# A nanobody interface with a SorCS2-like receptor

The target is VPS10 domain-containing receptor SorCS2-like isoform X1 from Ictalurus furcatus.

Target sequence: MESTRLSCCSWTKRRERKCTRLFLVPLQEVHLEVVPIAGRKQEVNLTAVVLPEDSNLTVFYWWIGAELQPRLTLENSIRTSFSEEGEISVAVQASNGRSTVQDSKTVRVYDHFQVIPLSFSPNLDRFNLNIPEWREDVGDVVTRMLAKITGLPQDSMVTMVKPGLPTRADLYVMPTGYTPTTRSGFADKRVFSIKPALRE

Starting nanobody binder, numbered sequentially along the chain: DVQLVESGGGLVQAGGSLGLSCAASGTINRVLNVGWYRQAPGKQREMVATSTGRGGTNYADSAKGRFTISRDNAKNTVYLQMNSLKPEDTAVYYCNYRAFPSGQPLENYWGQGTQVTVSS

Folding the sequences together gives this model.
């Protein structure tokens, strides 16, 4: 682990010299956390998880969709909303003066969608690595399995696995991948009945 | 260094169509976002249409259903097909590329702009 030492010194009115050593550790990576699906004008959190965890000297530049300028914060999170349906890029740069790391995600914005909470067998907790890569991999697997089981298009669903234990996820179901029949409400029940299918 | 050149602007009657193009003079790696913005006199520049690196799109409400963004990666060119044009679409149209090359600062390129005028 490499570090850069910075010293700053100041004089007080009492002629006291104070020196503070600041240790800058190179940032290794940043992981942008954001919901994959959002509603129009829904307020969402963007969170930057920096490794190693040293945010005291870190500035965050947030590049949100089509905005002309980045937003700047000292905190590792920001709230925003999206006014247009479609797919929007979001990105964060974390910089501490010695190094800069960055990550990006897409958010699909819909007028309407459903969120269905998912629970997993406690046996999965034994394999929970609780890192972003693992959670993304599990989410992809769950989406593929649910698409096969339900017959819904895979691009109409996204699974976001939440950090921590016990393992939990949210299933997002969007209307663009599934169109209920115009003849009955049974199609609506199929979308809203995904939980019973998951038990099997 | 990368330069963006827009073309295709001009004068068109209301209800008509125009196709804009934006050619990049170099390779742009790890595109985060590419898009079209417009600015009418006395107004702030606003988004019209964007496309992510994977090709997902986003449109302003005023453009949705009438405008289509597309890309030709082999030619390093992005297009905006504008149909059913209205006088309020009159503006200078700019293209923009944003990229996050690995281990490098964000790259944010703008074109010079092309004038679109829609007569009633």
């Amino acid at each position: 682990m490499e570090s850069t030492r910075l010293s700053c010194c100041s004089w007080t009115k009492r002629r006291e010299r104070k020196c503070t050593r600041l240790f800058l550790v190179p940032l290794q990576e940043v992981h942008l956390e954001v919901v994959p699906i959002a509603g129009r004008k829904q307020e969402v959190n963007l969170t930057a998880v920096v490794l190693p965890e040293d945010s005291n000297l870190t500035v965050f530049y947030w590049w949100i969709g089509a905005e002309l300028q980045p937003r700047l914060t000292l905190e590792n999170s920001i709230r925003t909303s999206f006014s247009e349906e479609g797919e929007i890029s979001v990105a964060v740069q974390a910089s501490n003066g010695r190094s800069t790391v960055q990550d990006s995600k897409t958010v699909r914005v819909y007028d309407h969608f459903q969120v269905i909470p998912l629970s997993f067998s406690p046996n999965l907790d034994r394999f929970n690595l609780n890192i972003p890569e693992w959670r993304e991999d599990v989410g992809d697997v769950v989406t593929r399995m649910l698409a096969k089981i339900t017959g819904l298009p895979q691009d109409s669903m996204v699974t976001m696995v939440k950090p921590g234990l016990p393992t939990r996820a949210d299933l997002y179901v969007m209307p663009t991948g599934y169109t209920p029949t115009t003849r009955s409400g049974f199609a609506d029940k199929r979308v809203f009945s995904i939980k019973p299918a998951l038990r099997e | 260094d990368v330069q963006l050149v827009e073309s295709g602007g001009g004068l068109v009657q209301a209800g008509g169509s125009l196709g804009l193009s934006c050619a990049a003079s170099g390779t742009i790696n790890r595109v985060l976002n590419v898009g079209w913005y417009r600015q009418a006199p006395g107004k702030q520049r606003e988004m019209v249409a964007t496309s992510t690196g994977r090709g997902g799109t986003n449109y302003a409400d005023s453009a949705k259903g009438r405008f289509t963004i597309s890309r030709d990666n082999a030619k390093n060119t992005v297009y905006l097909q504008m149909n059913s044009l209205k006088p309020e679409d009159t503006a200078v149209y700019y293209c923009n590329y944003r990229a996050f090359p690995s281990g490098q600062p964000l790259e944010n390129y703008w074109g010079q702009g092309t004038q679109v005028t829609v007569s009633s």

Every structure here is computed, and every binding outcome is inferred from those predictions rather than measured.

## CDR2 and the base of CDR3

Q: What does T52Y+T57H, in the binder's CDR2, do?

A: Predicted binding is weaker than for the starting design, which remains the reference. Binder T52 hydrogen-bonds to target E87, and binder T57 pairs with that residue's backbone. The mutant cannot be placed reliably, perhaps because rings crowd a space suited to threonine.

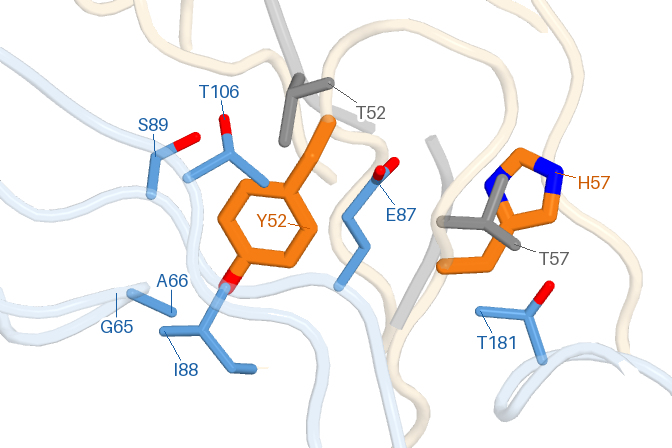
T52Y+T57H near target E87 and S89, with old side chains gray, new ones orange and target residues blue. Throughout, dashed lines are the polar contacts of just the one model drawn; some don't hold up in repeat predictions, and the text doesn't count them.

Q: How does N33D+R98Y, spanning CDR1 and CDR3, fare?

A: Predicted affinity falls, and no dependable pose emerges. Binder N33 only grazes the target, but R98 lies against target W63 and hydrogen-bonds to the backbone of target G65 and E67. Tyrosine probably cannot reproduce those bonds, though the new aspartate may also matter.

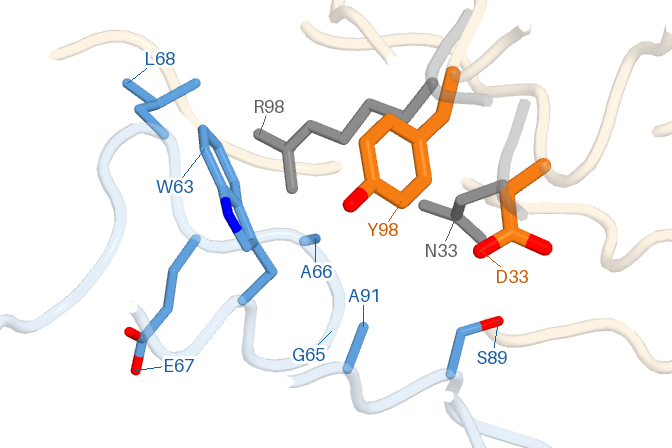
N33D+R98Y laid onto the reference pose, near target W63, G65, E67 and S89.

## The loops facing the target's strands

Q: What follows from P105T in CDR3?

A: Predicted binding is essentially unchanged, and the edit is dropped. Either residue only brushes target Q93. Binder N33 and Q104 gain hydrogen bonds while R54 loses its bond to target T106, with no evident net benefit.

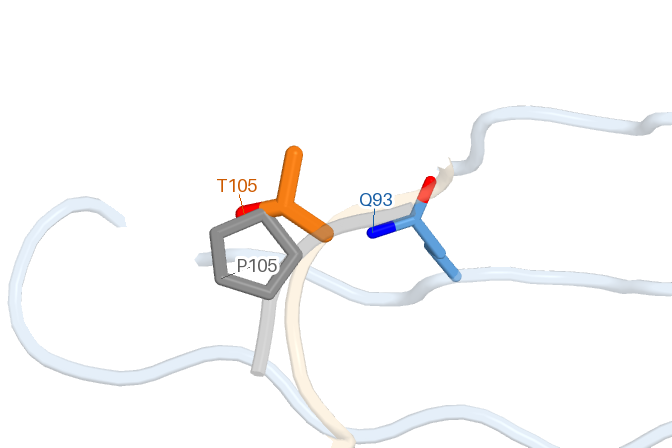
P105T beside target Q93.

Q: What is the effect of L32I in CDR1?

A: Predicted affinity holds about level, so the reference stays. Isoleucine keeps the backbone hydrogen bond to target S89, while leucine's packing against target S89 and A91 goes at little apparent cost.

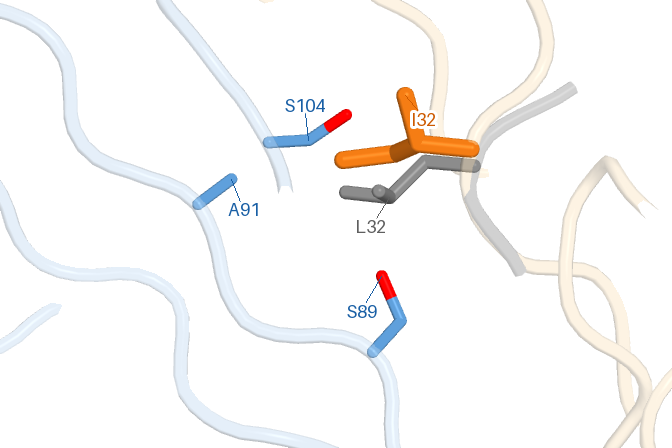
L32I near target S89, A91 and S104.

Q: What happens with N33H, next along CDR1?

A: Predicted binding is stronger, and this mutant becomes the reference. Asparagine only skims target G65 and S89, whereas histidine hydrogen-bonds to S89. Its longer reach plausibly brings a polar nitrogen within range.

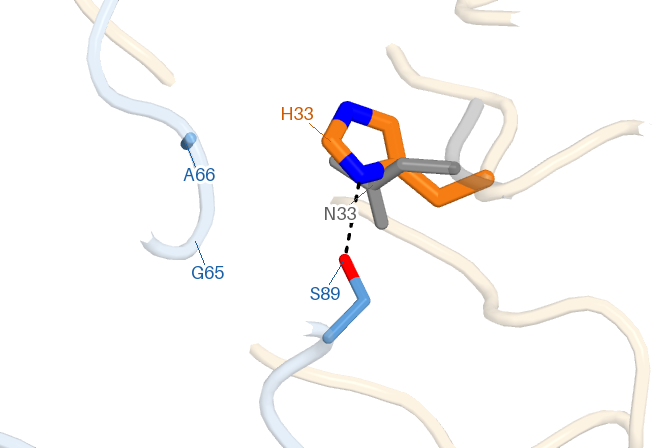
N33H near target G65, A66 and S89.

Q: How does R54T+Q104D, in CDR2 and CDR3, compare?

A: Predicted affinity rises, and both edits join the reference. Binder R54 forms a salt bridge with target E87 in the starting model but has no lasting contact after N33H; threonine now hydrogen-bonds to E87. Binder position 104 goes from a glancing contact with target Q102 to a backbone hydrogen bond. Either edit could account for the gain.

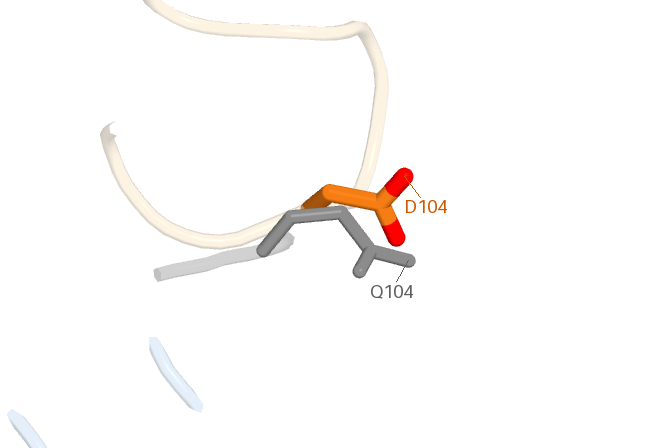
Q104D, with no target residue close enough to be drawn.

Q: What does L32I+L106I, in CDR1 and CDR3, do?

A: Predicted binding is improved, making this the reference. Binder I32 settles against target A91 and S104, which leucine only brushed in the preceding reference. Binder I106 keeps the contact with target W63, adds packing against target Q102 and makes a backbone hydrogen bond to target Q93. These gains seem to outweigh lost hydrogen bonds from binder G56 and N58 and lost packing between binder F100 and target A91. The earlier neutral L32I points toward L106I, but that background differed, so the credit is uncertain.

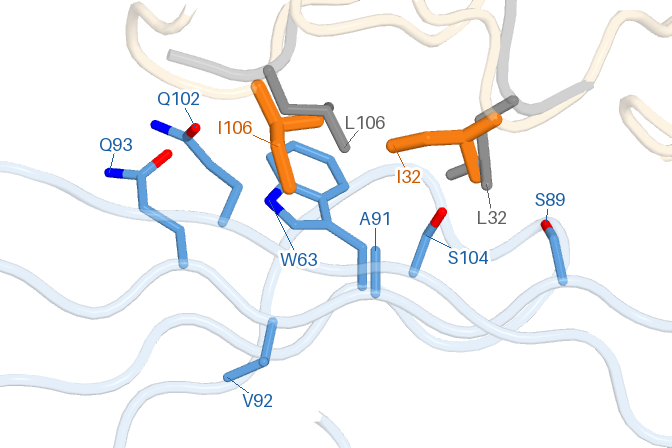
L32I+L106I near target W63, A91, Q93, Q102 and S104.

Q: What comes of P101S in CDR3?

A: Predicted binding is much the same, and proline stays. It has no persistent target contact in the reference, and serine merely grazes target Q102. Added packing between binder T52 and target S89 brings no clear benefit.

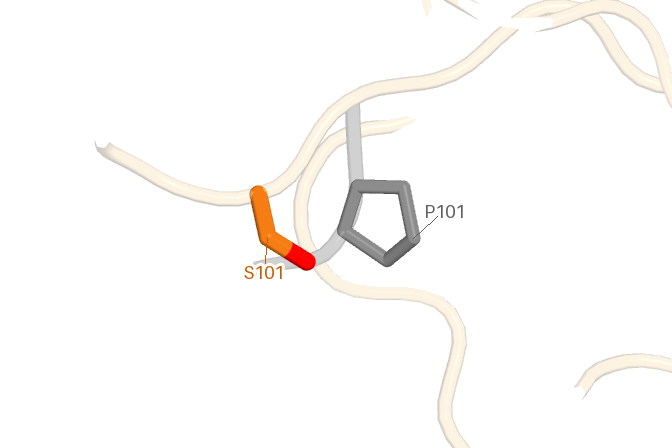
P101S, with no target residue near enough to be drawn.

Q: How does T57L in CDR2 fare?

A: Predicted affinity hardly moves, so the edit is not kept. The hydrogen bond to target E87 runs between backbones and survives, which probably explains the tolerance.

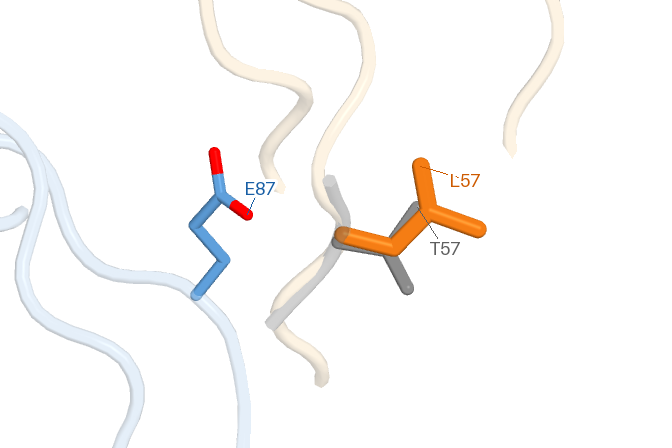
T57L beside target E87.

## CDR3 and its neighboring loops

Q: What happens when I106V shortens a CDR3 side chain?

A: Predicted binding is reduced, and isoleucine stays. Valine rests against target W63 and Q93 but loses the Q102 packing and the backbone bond to Q93. Binder H33 also loses its bond to target S89, although H33 and T52 gain packing. The smaller side chain may let the interface shift.

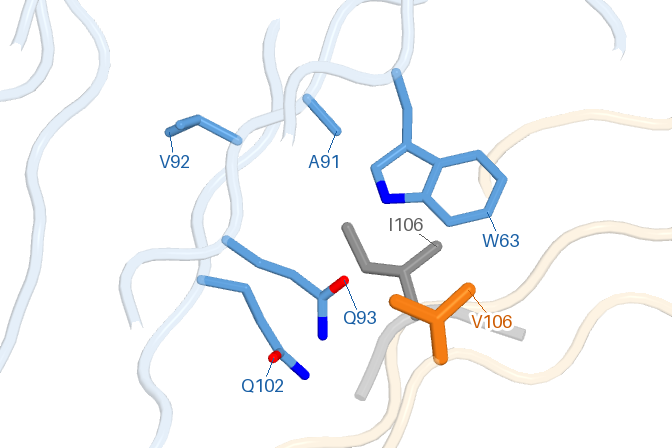
I106V near target W63, Q93 and Q102.

Q: What is the result of T57S+G103Y, in CDR2 and CDR3?

A: Predicted affinity falls sharply, and neither edit is kept. Serine preserves the backbone bond to target E87, while tyrosine finds no stable contact where glycine skimmed target Q102. Despite new packing by binder H33 and T52, the hydrogen bonds to target S89 and Q93 disappear, as does binder I32's contact with target S104. Replacing glycine may reshape CDR3, but that edit is not tested alone.

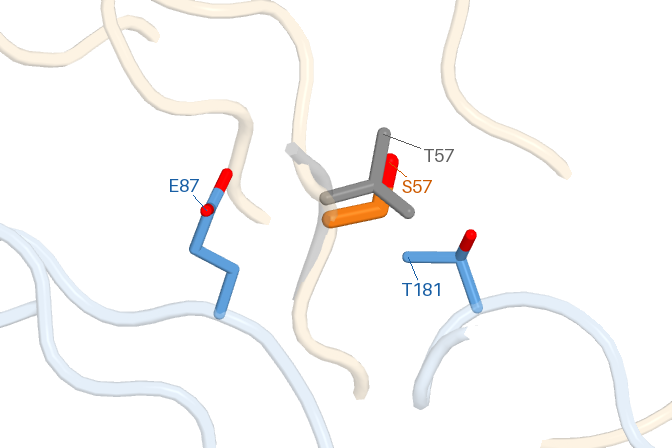
T57S near target E87 and T181.

Q: How does H33F+P105T, in CDR1 and CDR3, compare?

A: Predicted binding is weaker, so the reference stands. Phenylalanine lies against target G65 and A66 but cannot make histidine's hydrogen bond to target S89. Binder T105 meets target Q93 and other contacts form, while binder I32 loses target S104. Since P105T was neutral earlier, H33F is the likelier cause.

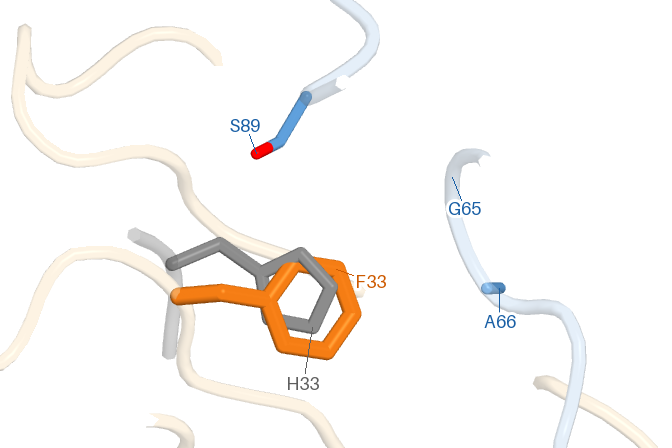
H33F near target G65, A66 and S89.

Q: What does R98Y+I106F, both in CDR3, do?

A: Predicted binding is greatly reduced, and the mutant is set aside without a trustworthy pose. Both original residues rest against target W63 and make hydrogen bonds nearby. Aromatic replacements may crowd this patch as well as removing arginine's bonds.

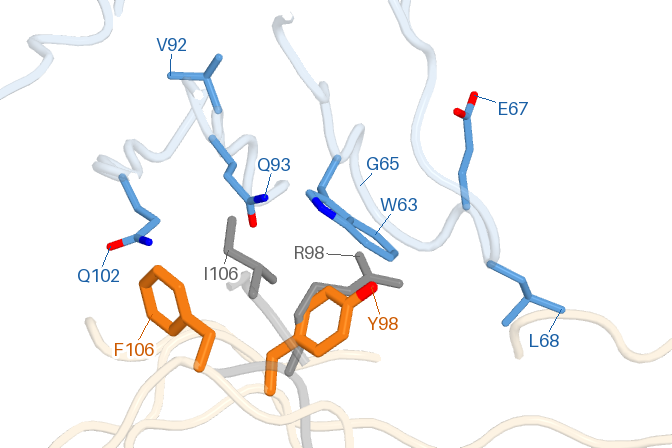
R98Y+I106F laid onto the reference pose, near target W63, E67, Q93 and Q102.

## CDR2 and the target's acidic stretch

Q: What follows from N58D+Y59F in CDR2?

A: Predicted binding is about unchanged, and neither edit is adopted. Aspartate contacts target I88 as asparagine does, and phenylalanine gives up only a faint contact with target E84. Binder H33 gains packing against target S89 to no clear effect.

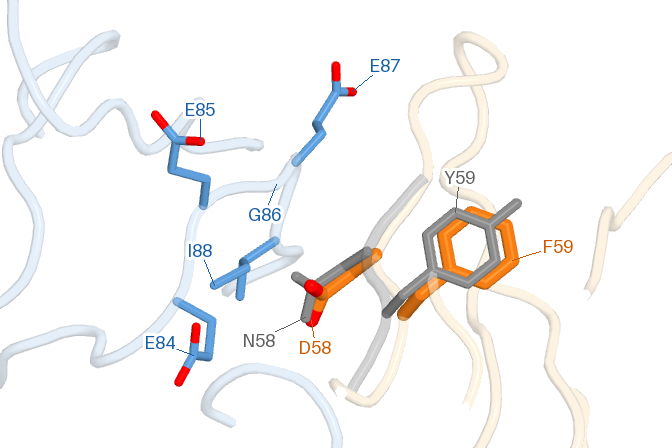
N58D+Y59F beside target E84 through I88.

Q: How does Y59N+R98Y, in CDR2 and CDR3, fare?

A: Predicted affinity falls steeply, leaving the reference in place. No reliable pose forms. Binder Y59 only brushes target E84, so losing binder R98's hold on target W63, G65 and E67 is the likelier explanation. Every R98Y mutant does worse, though each carries another edit.

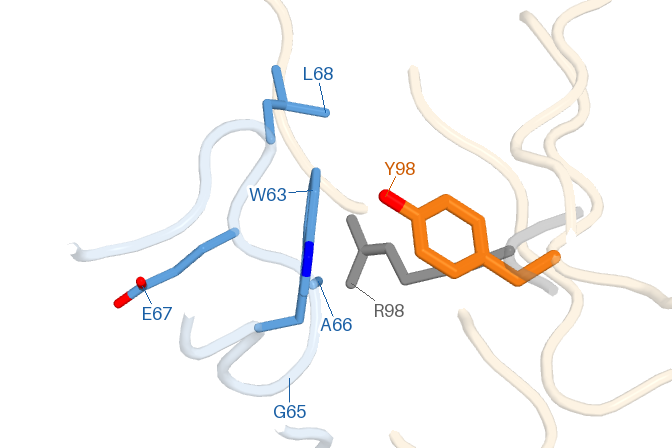
R98Y laid onto the reference pose, near target W63, G65 and E67.

Q: What is the effect of T52R+I106M, in CDR2 and CDR3?

A: Predicted binding is far weaker, and both edits are discarded. Binder T52 hydrogen-bonds to target E87 and nestles against it and target T106. Arginine might pair with that glutamate, yet the mutant has no convincing pose. Arginine may be too long, or flexible methionine may fit poorly between target W63 and Q102.

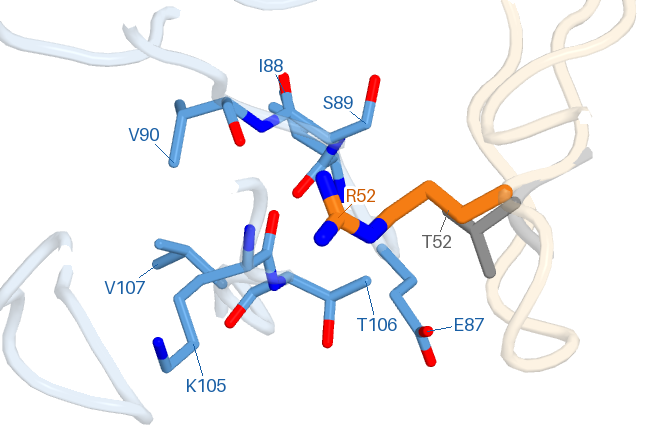
T52R laid onto the reference pose, near target E87, S89 and T106.

Q: What happens with Y59R+F100Y, also in CDR2 and CDR3?

A: Predicted affinity stays about level, and the reference is retained. Arginine makes no lasting contact despite the nearby target E84. Binder Y100 lies against target Q102 as phenylalanine does, so its hydroxyl seems to add little.

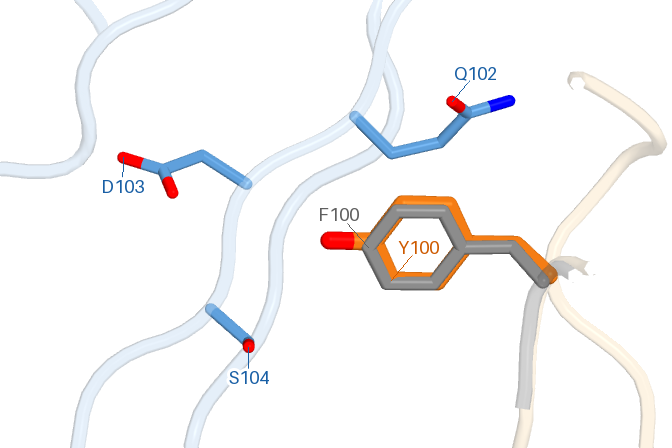
F100Y near target Q102, D103 and S104.

Q: What does G56I in CDR2 do?

A: Predicted binding is much weaker, so glycine stays. It only grazes target E87, yet the mutant cannot be placed with confidence. Contacts alone do not explain this; the loop may need glycine's small size or backbone freedom.

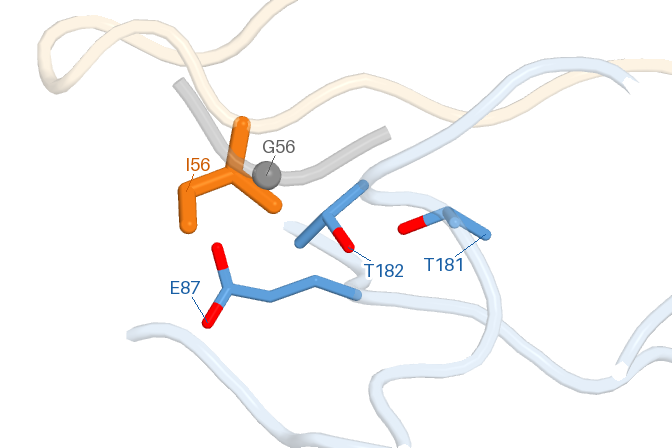
G56I near target E87, T181 and T182.

## The whole interface

The best design carries L32I+N33H+R54T+Q104D+L106I. Its predicted binding is far stronger than the starting design's, and its interface is modelled with moderate confidence.

Final sequence: DVQLVESGGGLVQAGGSLGLSCAASGTINRVIHVGWYRQAPGKQREMVATSTGTGGTNYADSAKGRFTISRDNAKNTVYLQMNSLKPEDTAVYYCNYRAFPSGDPIENYWGQGTQVTVSS

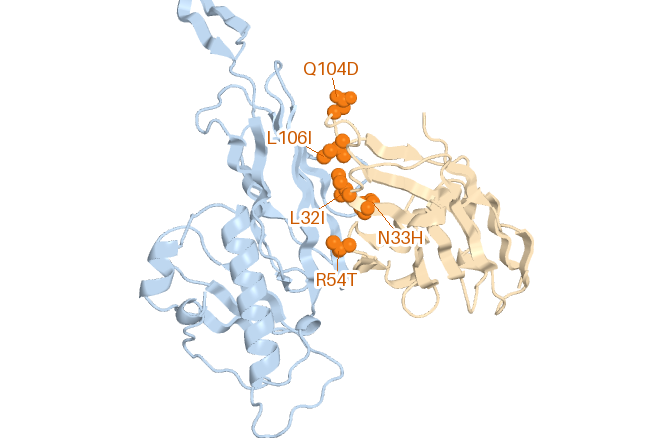
The final complex, with the target pale blue, the binder pale orange and side chains that differ from the start as orange spheres.

Around target W63, the predictions favor binder R98, which bonds to the adjacent loop's backbone, and binder I106, which also reaches target Q93 and Q102. Framework residues Y37, M47 and W110 cover the target loop at A66 and L68. In CDR1, the favored pairing is hydrophobic I32 against target A91 and S104 with hydrogen-bonding H33 at target S89. Target E87 appears best served by the small polar side chains of binder T52 and T54 and the backbone at position 57. Target Q102 meets an aromatic ring at binder position 100 and the backbone of binder D104.

Binder positions 57, 58, 59, 101 and 105 tolerate some substitutions without predicted gain. The predictions disfavor isoleucine in place of binder G56 and valine in place of I106. Less certainly, because the edits come in pairs, they also disfavor bulk at binder positions 52 and 103, phenylalanine at 33, phenylalanine or methionine at 106, and tyrosine in place of R98.